# Editing a minibinder against MraZ

The target is the transcriptional regulator MraZ from Nakamurella.

Target sequence: MDEKGRITLPAKFRDRTAGGVMLLRGQDRALFILTLAGFAKFAHNAIHADITDERQIGFQRYMLANAEDQHPDAQGRITIPAKMRDYAQLTKDIVLNGAGLRMEVWAADRWNQYQAAQEEAYATPARGVFDA

Starting binder: NLEEELEELQVIDKILEFKMEIVLEKIFELLEELEEIEESDDDSEDQKIKEKKTKKKIPILMDILKPLLKAWGEVFIPSEKVKKEMAEEKKNQ

Here is the predicted structure of the unmutated complex.
């Protein structure tokens, strides 16, 4: 990420961004980057979601309400707004992960901590999971 | 009274969902139209004009959708507060 808060989108994702992208505050202090099609689908699914978990409903509405559109420049770069950089605790060192219609932006330190926590949970599963 | 307050918030919530759904259906329609244009390999002037008009509509619809999403999130917190207050009054009866 450069000094102006710009990141370069991968070429394979960039081809799907001609109309712009939506930037969302995601779970675990990550940011989500969605294509317009991905965002519309996400919003549609949130409107029609089975609302049995109050925290899940609140988080989905929070993500959608604070979404911001961004338009990649000729070099495939988008600017991450200062408020979203603060939310995700972004520094110069970031990790950009992607699958399908969604990419995730993580502070590198946050990503390493997340990976370490996931490896620990996998290596030492809750005792009741296998004793059923 | 709390029941009337909750009903009003639920009506507002449904109005917002209805408006968002109309806008989203149009966005889906335009995105499908653009995909069809890309698949056709038609480079005629008529197709170039259609593509340009379709692309201009999407940002307009997104500008309509964003305030609706914001309002939708803002209705959620008051609705949950009223529901909790009604549950507490029921326990005290």
């Amino acid at each position: 990420m450069d000094e102006k808060g710009r990141i370069t989108l991968p070429a394979k994702f960039r081809d799907r961004t001609a109309g712009g992208v939506m930037l969302l505050r995601g779970q675990d202090r990550a940011l989500f980057i969605l294509t317009l099609a991905g965002f519309a689908k996400f919003a549609h699914n949130a409107i029609h979601a089975d609302i049995t978990d109050e925290r899940q409903i609140g988080f989905q509405r929070y993500m959608l309400a604070n979404a911001e559109d961004q338009h990649p420049d000729a070099q495939g770069r988008i600017t991450i707004p200062a408020k979203m950089r603060d939310y995700a605790q972004l520094t110069k060192d970031i990790v950009l992960n992607g699958a399908g219609l969604r990419m995730e932006v993580w502070a590198a330190d946050r990503w390493n901590q997340y990976q370490a926590a996931q490896e620990e949970a996998y290596a030492t599963p809750a005792r009741g999971v296998f004793d059923a | 009274n709390l029941e009337e307050e909750l009903e009003e918030l639920q009506v507002i919530d449904k109005i917002l969902e209805f408006k968002m759904e109309i806008v989203l259906e149009k966005i889906f329609e335009l995105l499908e139209e653009l995909e069809e244009i890309e698949e056709s390999d038609d480079d005629s002037e008529d197709q170039k004009i259609k593509e340009k008009k379709t692309k201009k509509k999407i940002p307009i619809l997104m500008d309509i959708l964003k305030p609706l999403l914001k309002a939708w999130g803002e209705v959620f917190i008051p609705s949950e507060k009223v529901k909790k207050e009604m549950a507490e009054e029921k326990k005290n009866q």

All structures and outcomes here are computed predictions, with no experimental confirmation.

## 1. I27W and K70M

With I27W and K70M, predicted binding is impaired, so the starting design remains the baseline. Binder Ile27 only grazes target Ala40, whereas Trp27 packs against target Leu36, Phe39 and Ala40 and hydrogen-bonds to Leu36's backbone. Position 70 stays peripheral. Binder Met62 loses target Phe39, perhaps crowded by the indole.

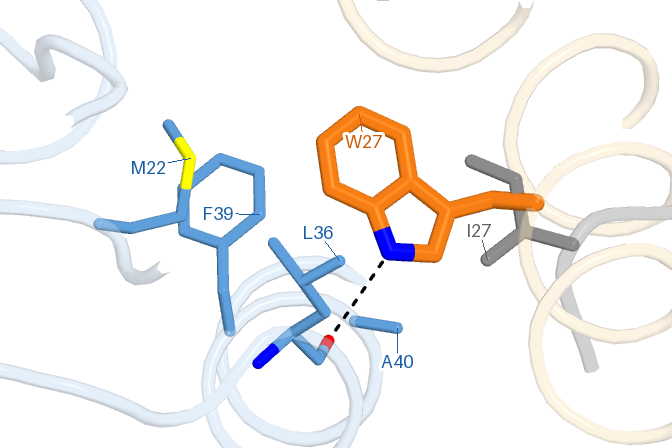
I27W near target Leu36, Phe39 and Ala40, with the old side chain gray, the new one orange and target residues blue. Throughout, dashed lines are the polar contacts of just the one model drawn; only those that persist from model to model count as bonds in the text.

## 2. D13S and G73A

The modelled grip of the D13S/G73A mutant neither tightens nor loosens, and the baseline stays. Binder Ser13 gives up the salt bridge to target Arg61, while Ala73 adds a methyl group against that arginine. Either the bridge matters little or the new packing compensates.

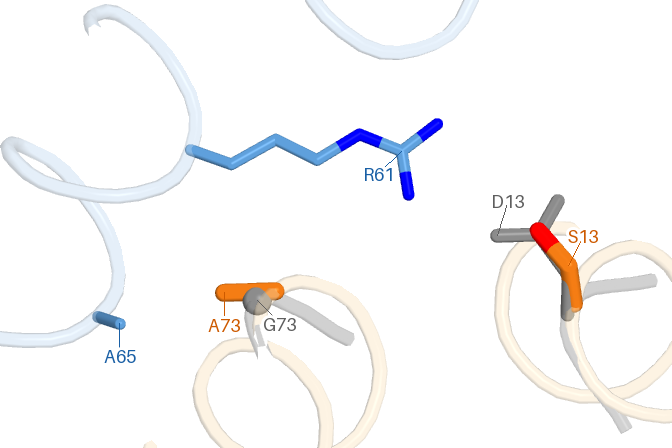
G73A and D13S with target Arg61 and Ala65.

## 3. F28H and F76T

Together, F28H and F76T hurt predicted binding and are dropped. Binder Phe28 rests on target Ala40, Lys41 and His44, but His28 finds no steady partner. Thr76 hydrogen-bonds to target Arg61 yet leaves target Ile57 and Gly58, which Phe76 covers. Lost nonpolar packing at either site could be responsible.

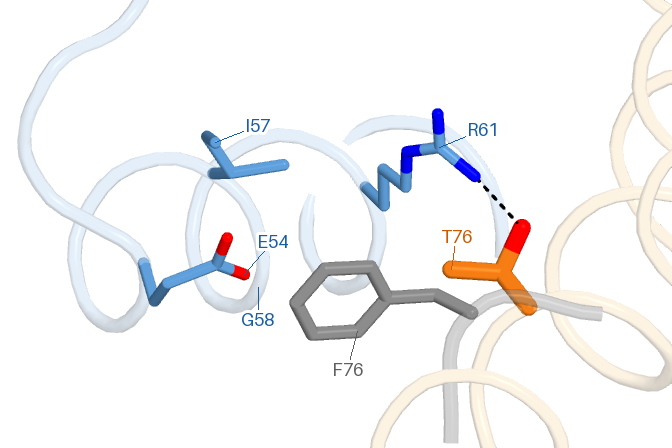
F76T beside target Ile57, Gly58 and Arg61.

## 4. E17F and L31H

If E17F and L31H are introduced, the predicted verdict is no change, and neither is kept. Binder Phe17 retains glutamate's contact with target Ile47 and adds target His48. His31 meets target Ala37 just as leucine does. Both positions seem tolerant.

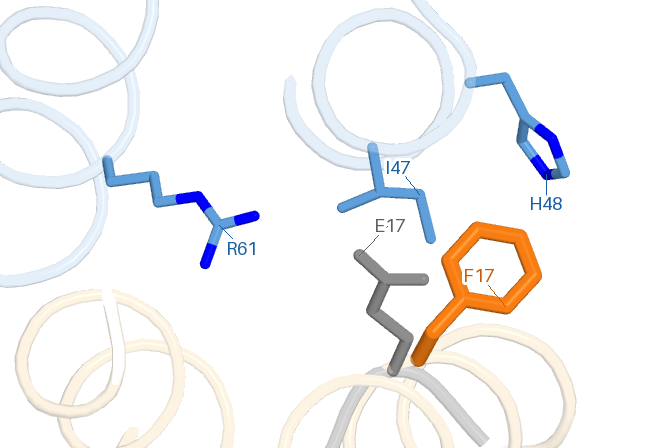
E17F near target Ile47 and His48.

## 5. L24F

The computed grip of the L24F mutant tightens, making it the baseline. On the binder's first helix, Phe24 keeps leucine's contacts with target Ala40, Ala43 and His44 and also reaches Ile47. The ring probably covers this alanine-rich patch more fully. Binder Glu21 also gains a hydrogen bond to target His44.

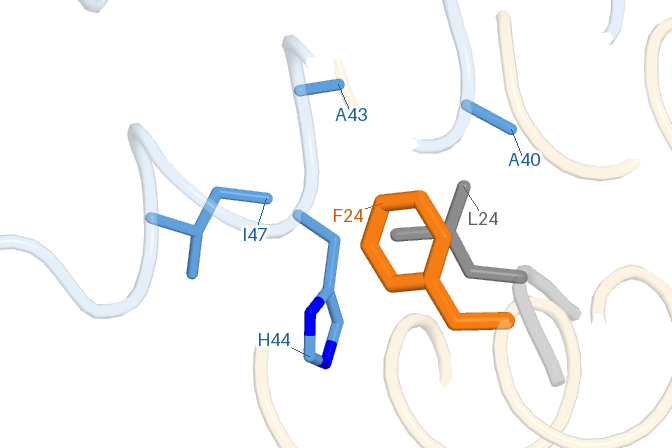
L24F against target Ala40, Ala43, His44 and Ile47.

## 6. M62K

M62K badly hurts predicted binding and is discarded. On the binder's second helix, Met62 lies against target Leu36, Phe39 and Ala40. Lys62 keeps Leu36 but leaves the other two, forming a salt bridge with target Asp69 and a hydrogen bond to the target's Gly19 backbone. These bonds apparently cannot repay the lost packing and the cost of stripping water from a charge.

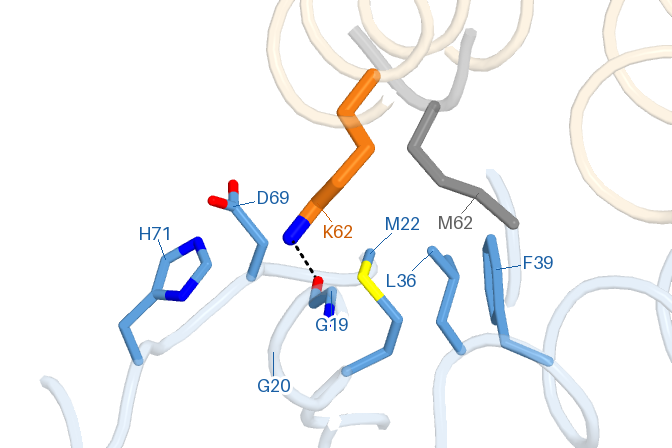
M62K among target Gly19, Leu36, Phe39 and Asp69.

## 7. F28L and E80Y

With F28L and E80Y, predicted binding is severely impaired, and the baseline holds. Binder Leu28 touches target Ala37 and Ala40 but misses Lys41 and His44, which phenylalanine reaches. Tyr80 loses glutamate's faint contact with target Glu54. The binder also shifts position, possibly because the ring at 28 helps seat it.

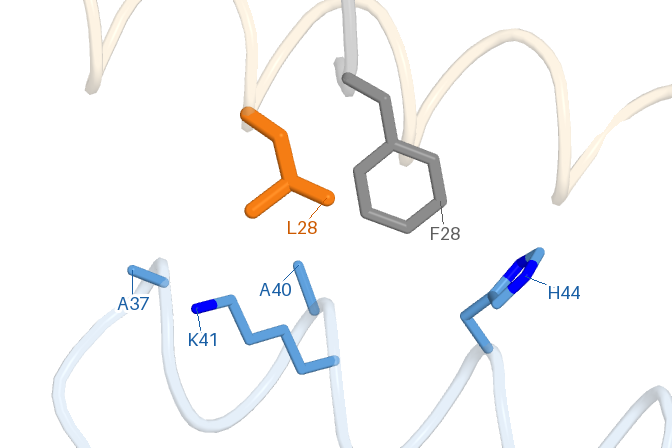
F28L near target Ala37, Ala40, Lys41 and His44.

## 8. F76W

The modelled grip of the F76W mutant tightens, and it becomes the baseline. Binder Trp76 has the same target partners as phenylalanine: Ile57, Gly58 and Arg61. The contacts alone do not explain the gain, though a broader ring may better cover the space that glycine leaves open.

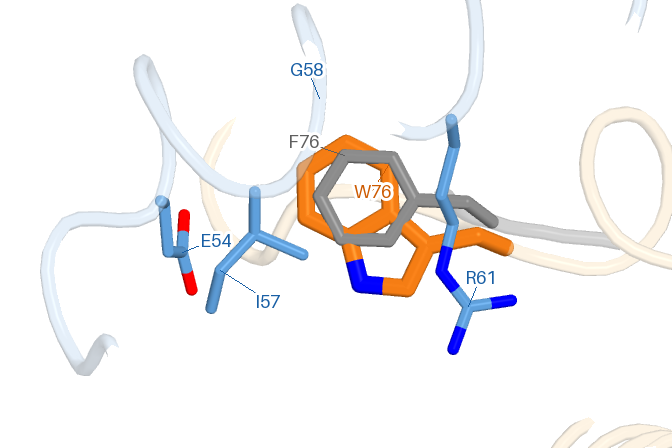
F76W over target Ile57, Gly58 and Arg61.

## 9. W76N

The W76N change sharply hurts predicted binding, so tryptophan stays. Binder Asn76 hydrogen-bonds to target Arg61 but abandons Ile57 and Gly58, as threonine does. This lone edit suggests that broad coverage matters more here than a polar bond.

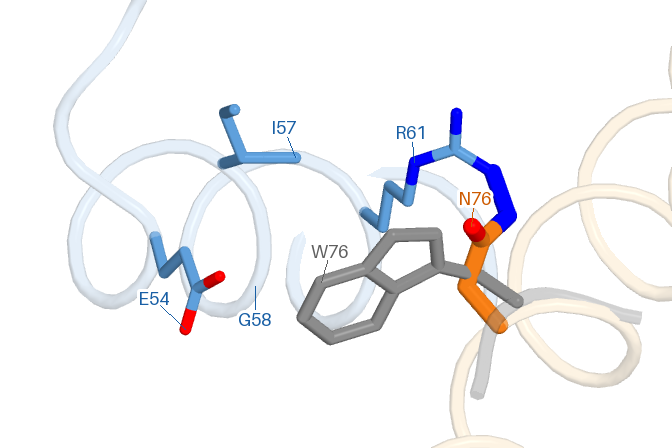
W76N beside target Ile57, Gly58 and Arg61.

## 10. D13E

If D13E is introduced, predicted binding is essentially unchanged, and aspartate is retained. Either binder side chain forms the salt bridge with target Arg61, whose flexibility probably accommodates the extra methylene.

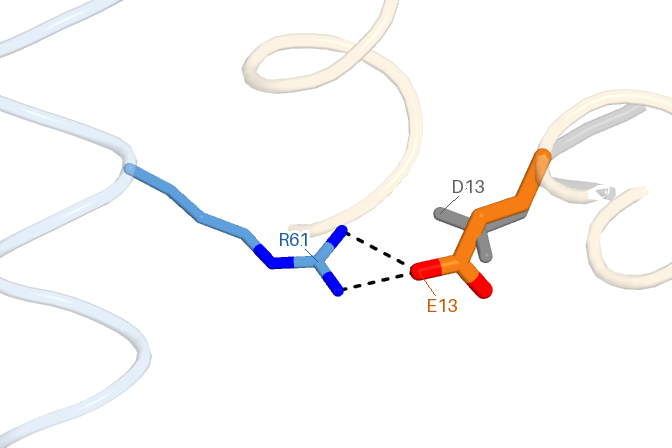
D13E with target Arg61.

## 11. F24L and L69A

The computed grip of the F24L/L69A mutant tightens, giving a new baseline. Restored binder Leu24 gives up target Ile47, which binder Glu17 regains. Binder Ala69 keeps target Phe39 but releases Leu64, and binder Leu65 now packs against target Phe39 and Ala40. Since L24F helps on its own, the smaller residue at 69 may be letting the helix settle, but it is never tested alone.

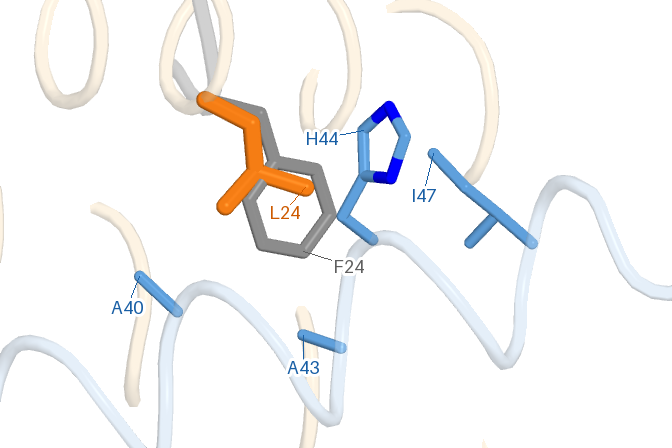
F24L against target Ala40, Ala43, His44 and Ile47.

## 12. M62Y and L65E

Together, M62Y and L65E greatly hurt predicted binding and are dropped. In the baseline, binder Met62 and Leu65 cover target Leu36, Phe39 and Ala40. The mutant cannot be placed reliably, so its contacts are unknown. A carboxylate or hydroxyl on this nonpolar patch is a plausible cause.

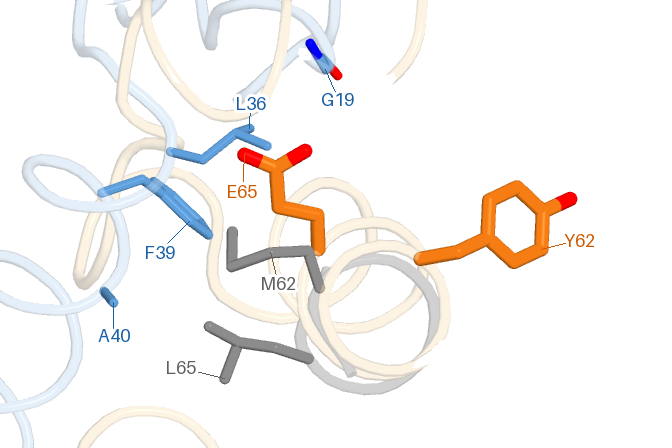
M62Y and L65E laid onto the earlier design's pose, near target Leu36, Phe39 and Ala40.

## 13. D13Y and E17W

With D13Y and E17W, predicted binding is heavily impaired, and the baseline stands. Binder Tyr13 loses the bridge to target Arg61. Trp17 packs against target Ile47 and His48 and hydrogen-bonds to Ile47's backbone, while binder Trp76 loses target Gly58. Ser13 and Phe17 are tolerated in earlier mutants, so the combined bulk may matter more than the missing bridge.

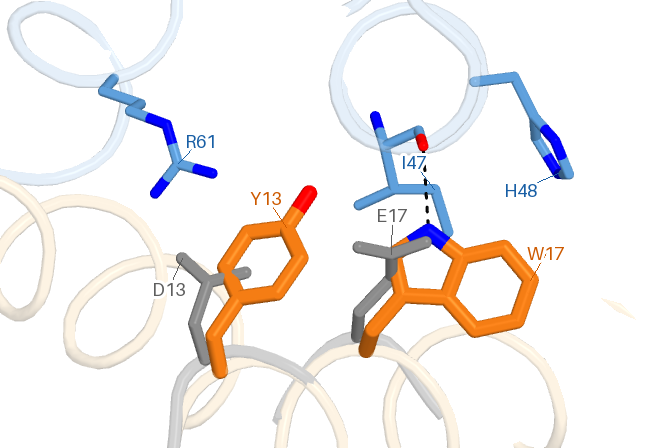
E17W and D13Y near target Ile47, His48 and Arg61.

## 14. F28A and L65V

The modelled grip of the F28A/L65V mutant loosens, and it is set aside. Binder Ala28 falls short of target Ala40, Lys41 and His44, and Val65 no longer reaches target Phe39 or Ala40. Both shortened side chains presumably leave gaps.

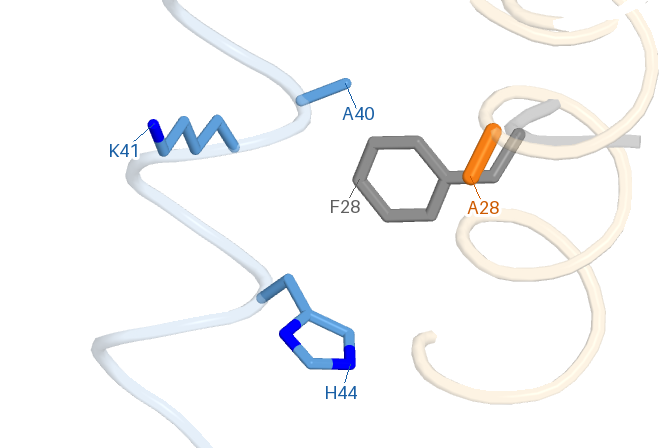
F28A opposite target Ala40, Lys41 and His44.

## 15. M62F and S79M

Together, M62F and S79M help predicted binding and join the baseline. Binder Phe62 packs against target Leu36 and Ala40, where methionine meets Leu36 and Phe39. Neither serine nor methionine at 79 makes steady contact. The rigid, nonpolar ring is the likelier contributor, although no mutant isolates it.

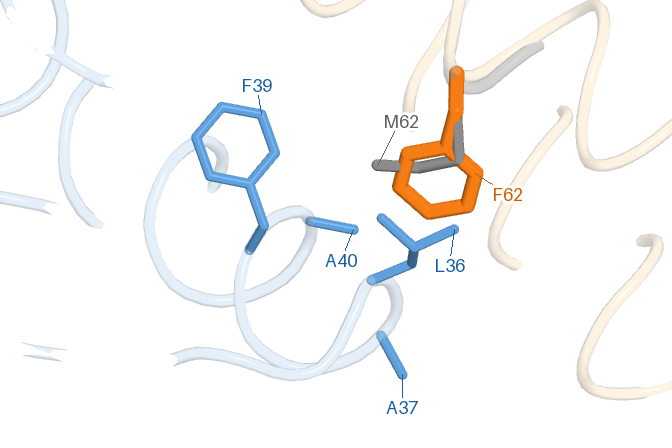
M62F near target Leu36, Phe39 and Ala40.

## 16. N1G and E80M

If N1G and E80M are introduced, the predicted verdict is no change, and neither is kept. The binder's first residue has no steady target partner before or after, and Met80 merely brushes target Glu54, so the interface gains little.

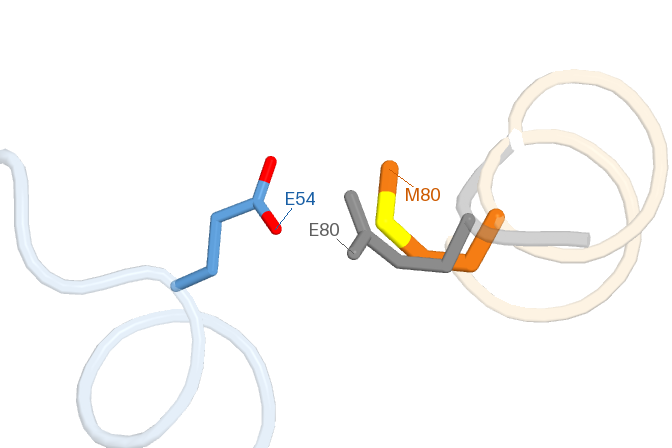
E80M near target Glu54.

## 17. K66Y and G73Q

The computed grip of the K66Y/G73Q mutant loosens, leaving the baseline in place. Binder Tyr66 keeps target Met22 and adds Phe39, but forfeits lysine's salt bridge with target Asp69. Gln73 presses on target Arg61, Tyr62 and Ala65, where glycine makes only glancing contacts. The lost charge pair or crowding at 73 could explain the decline.

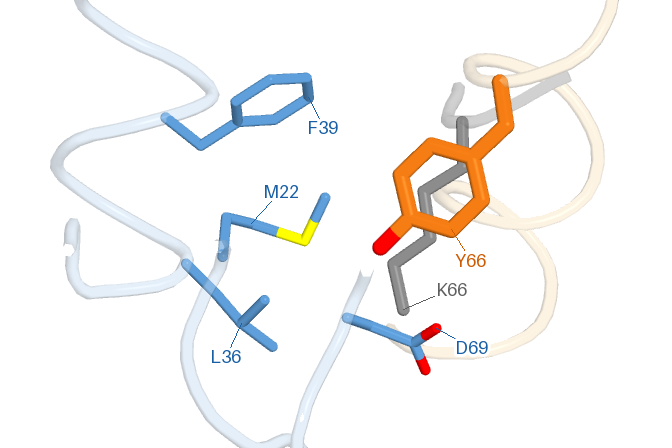
K66Y among target Met22, Phe39 and Asp69.

## 18. K57E

The K57E change is neutral for predicted binding and is not adopted. Neither binder side chain steadily touches the target, which probably explains why reversing the charge matters so little.

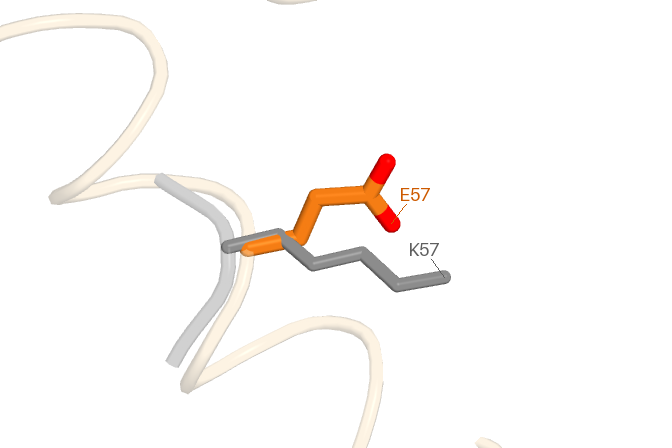
K57E, with no target residue close enough to draw.

## What the predictions favor

The best design is mutant 15, carrying M62F, L69A, F76W and S79M. Its predicted binding is far better than the starting design's, and its interface is modelled with confidence.

Final binder: NLEEELEELQVIDKILEFKMEIVLEKIFELLEELEEIEESDDDSEDQKIKEKKTKKKIPILFDILKPLAKAWGEVWIPMEKVKKEMAEEKKNQ

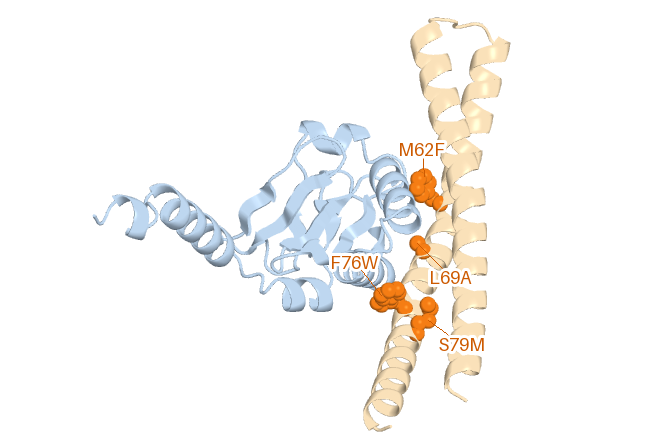
The final complex, with the target pale blue, the binder pale orange and side chains that differ from the start as orange spheres.

The predictions favor two helices presenting mostly nonpolar side chains. On the first, binder Phe28 covers target Ala40, Lys41 and His44, and every mutant replacing it fares worse, though each carries another edit. Binder position 24 suits leucine or phenylalanine, depending on context.

On the second helix, the target's Leu36, Phe39 and Ala40 patch favors binder Phe62 and Leu65 alongside a small Ala69. Binder Trp76 is the preferred cover for target Ile57, Gly58 and Arg61. Binder Met20 and Trp72, both against target Ile47, are never varied.

Among polar contacts, the bridge from binder Lys66 to target Asp69 looks worth keeping, while that from binder Asp13 to target Arg61 appears more negotiable. The predictions disfavor charge in the nonpolar patch, small polar residues at binder position 76, and paired bulky rings at 13 and 17. New hydrogen bonds and salt bridges here tend not to make up for lost packing.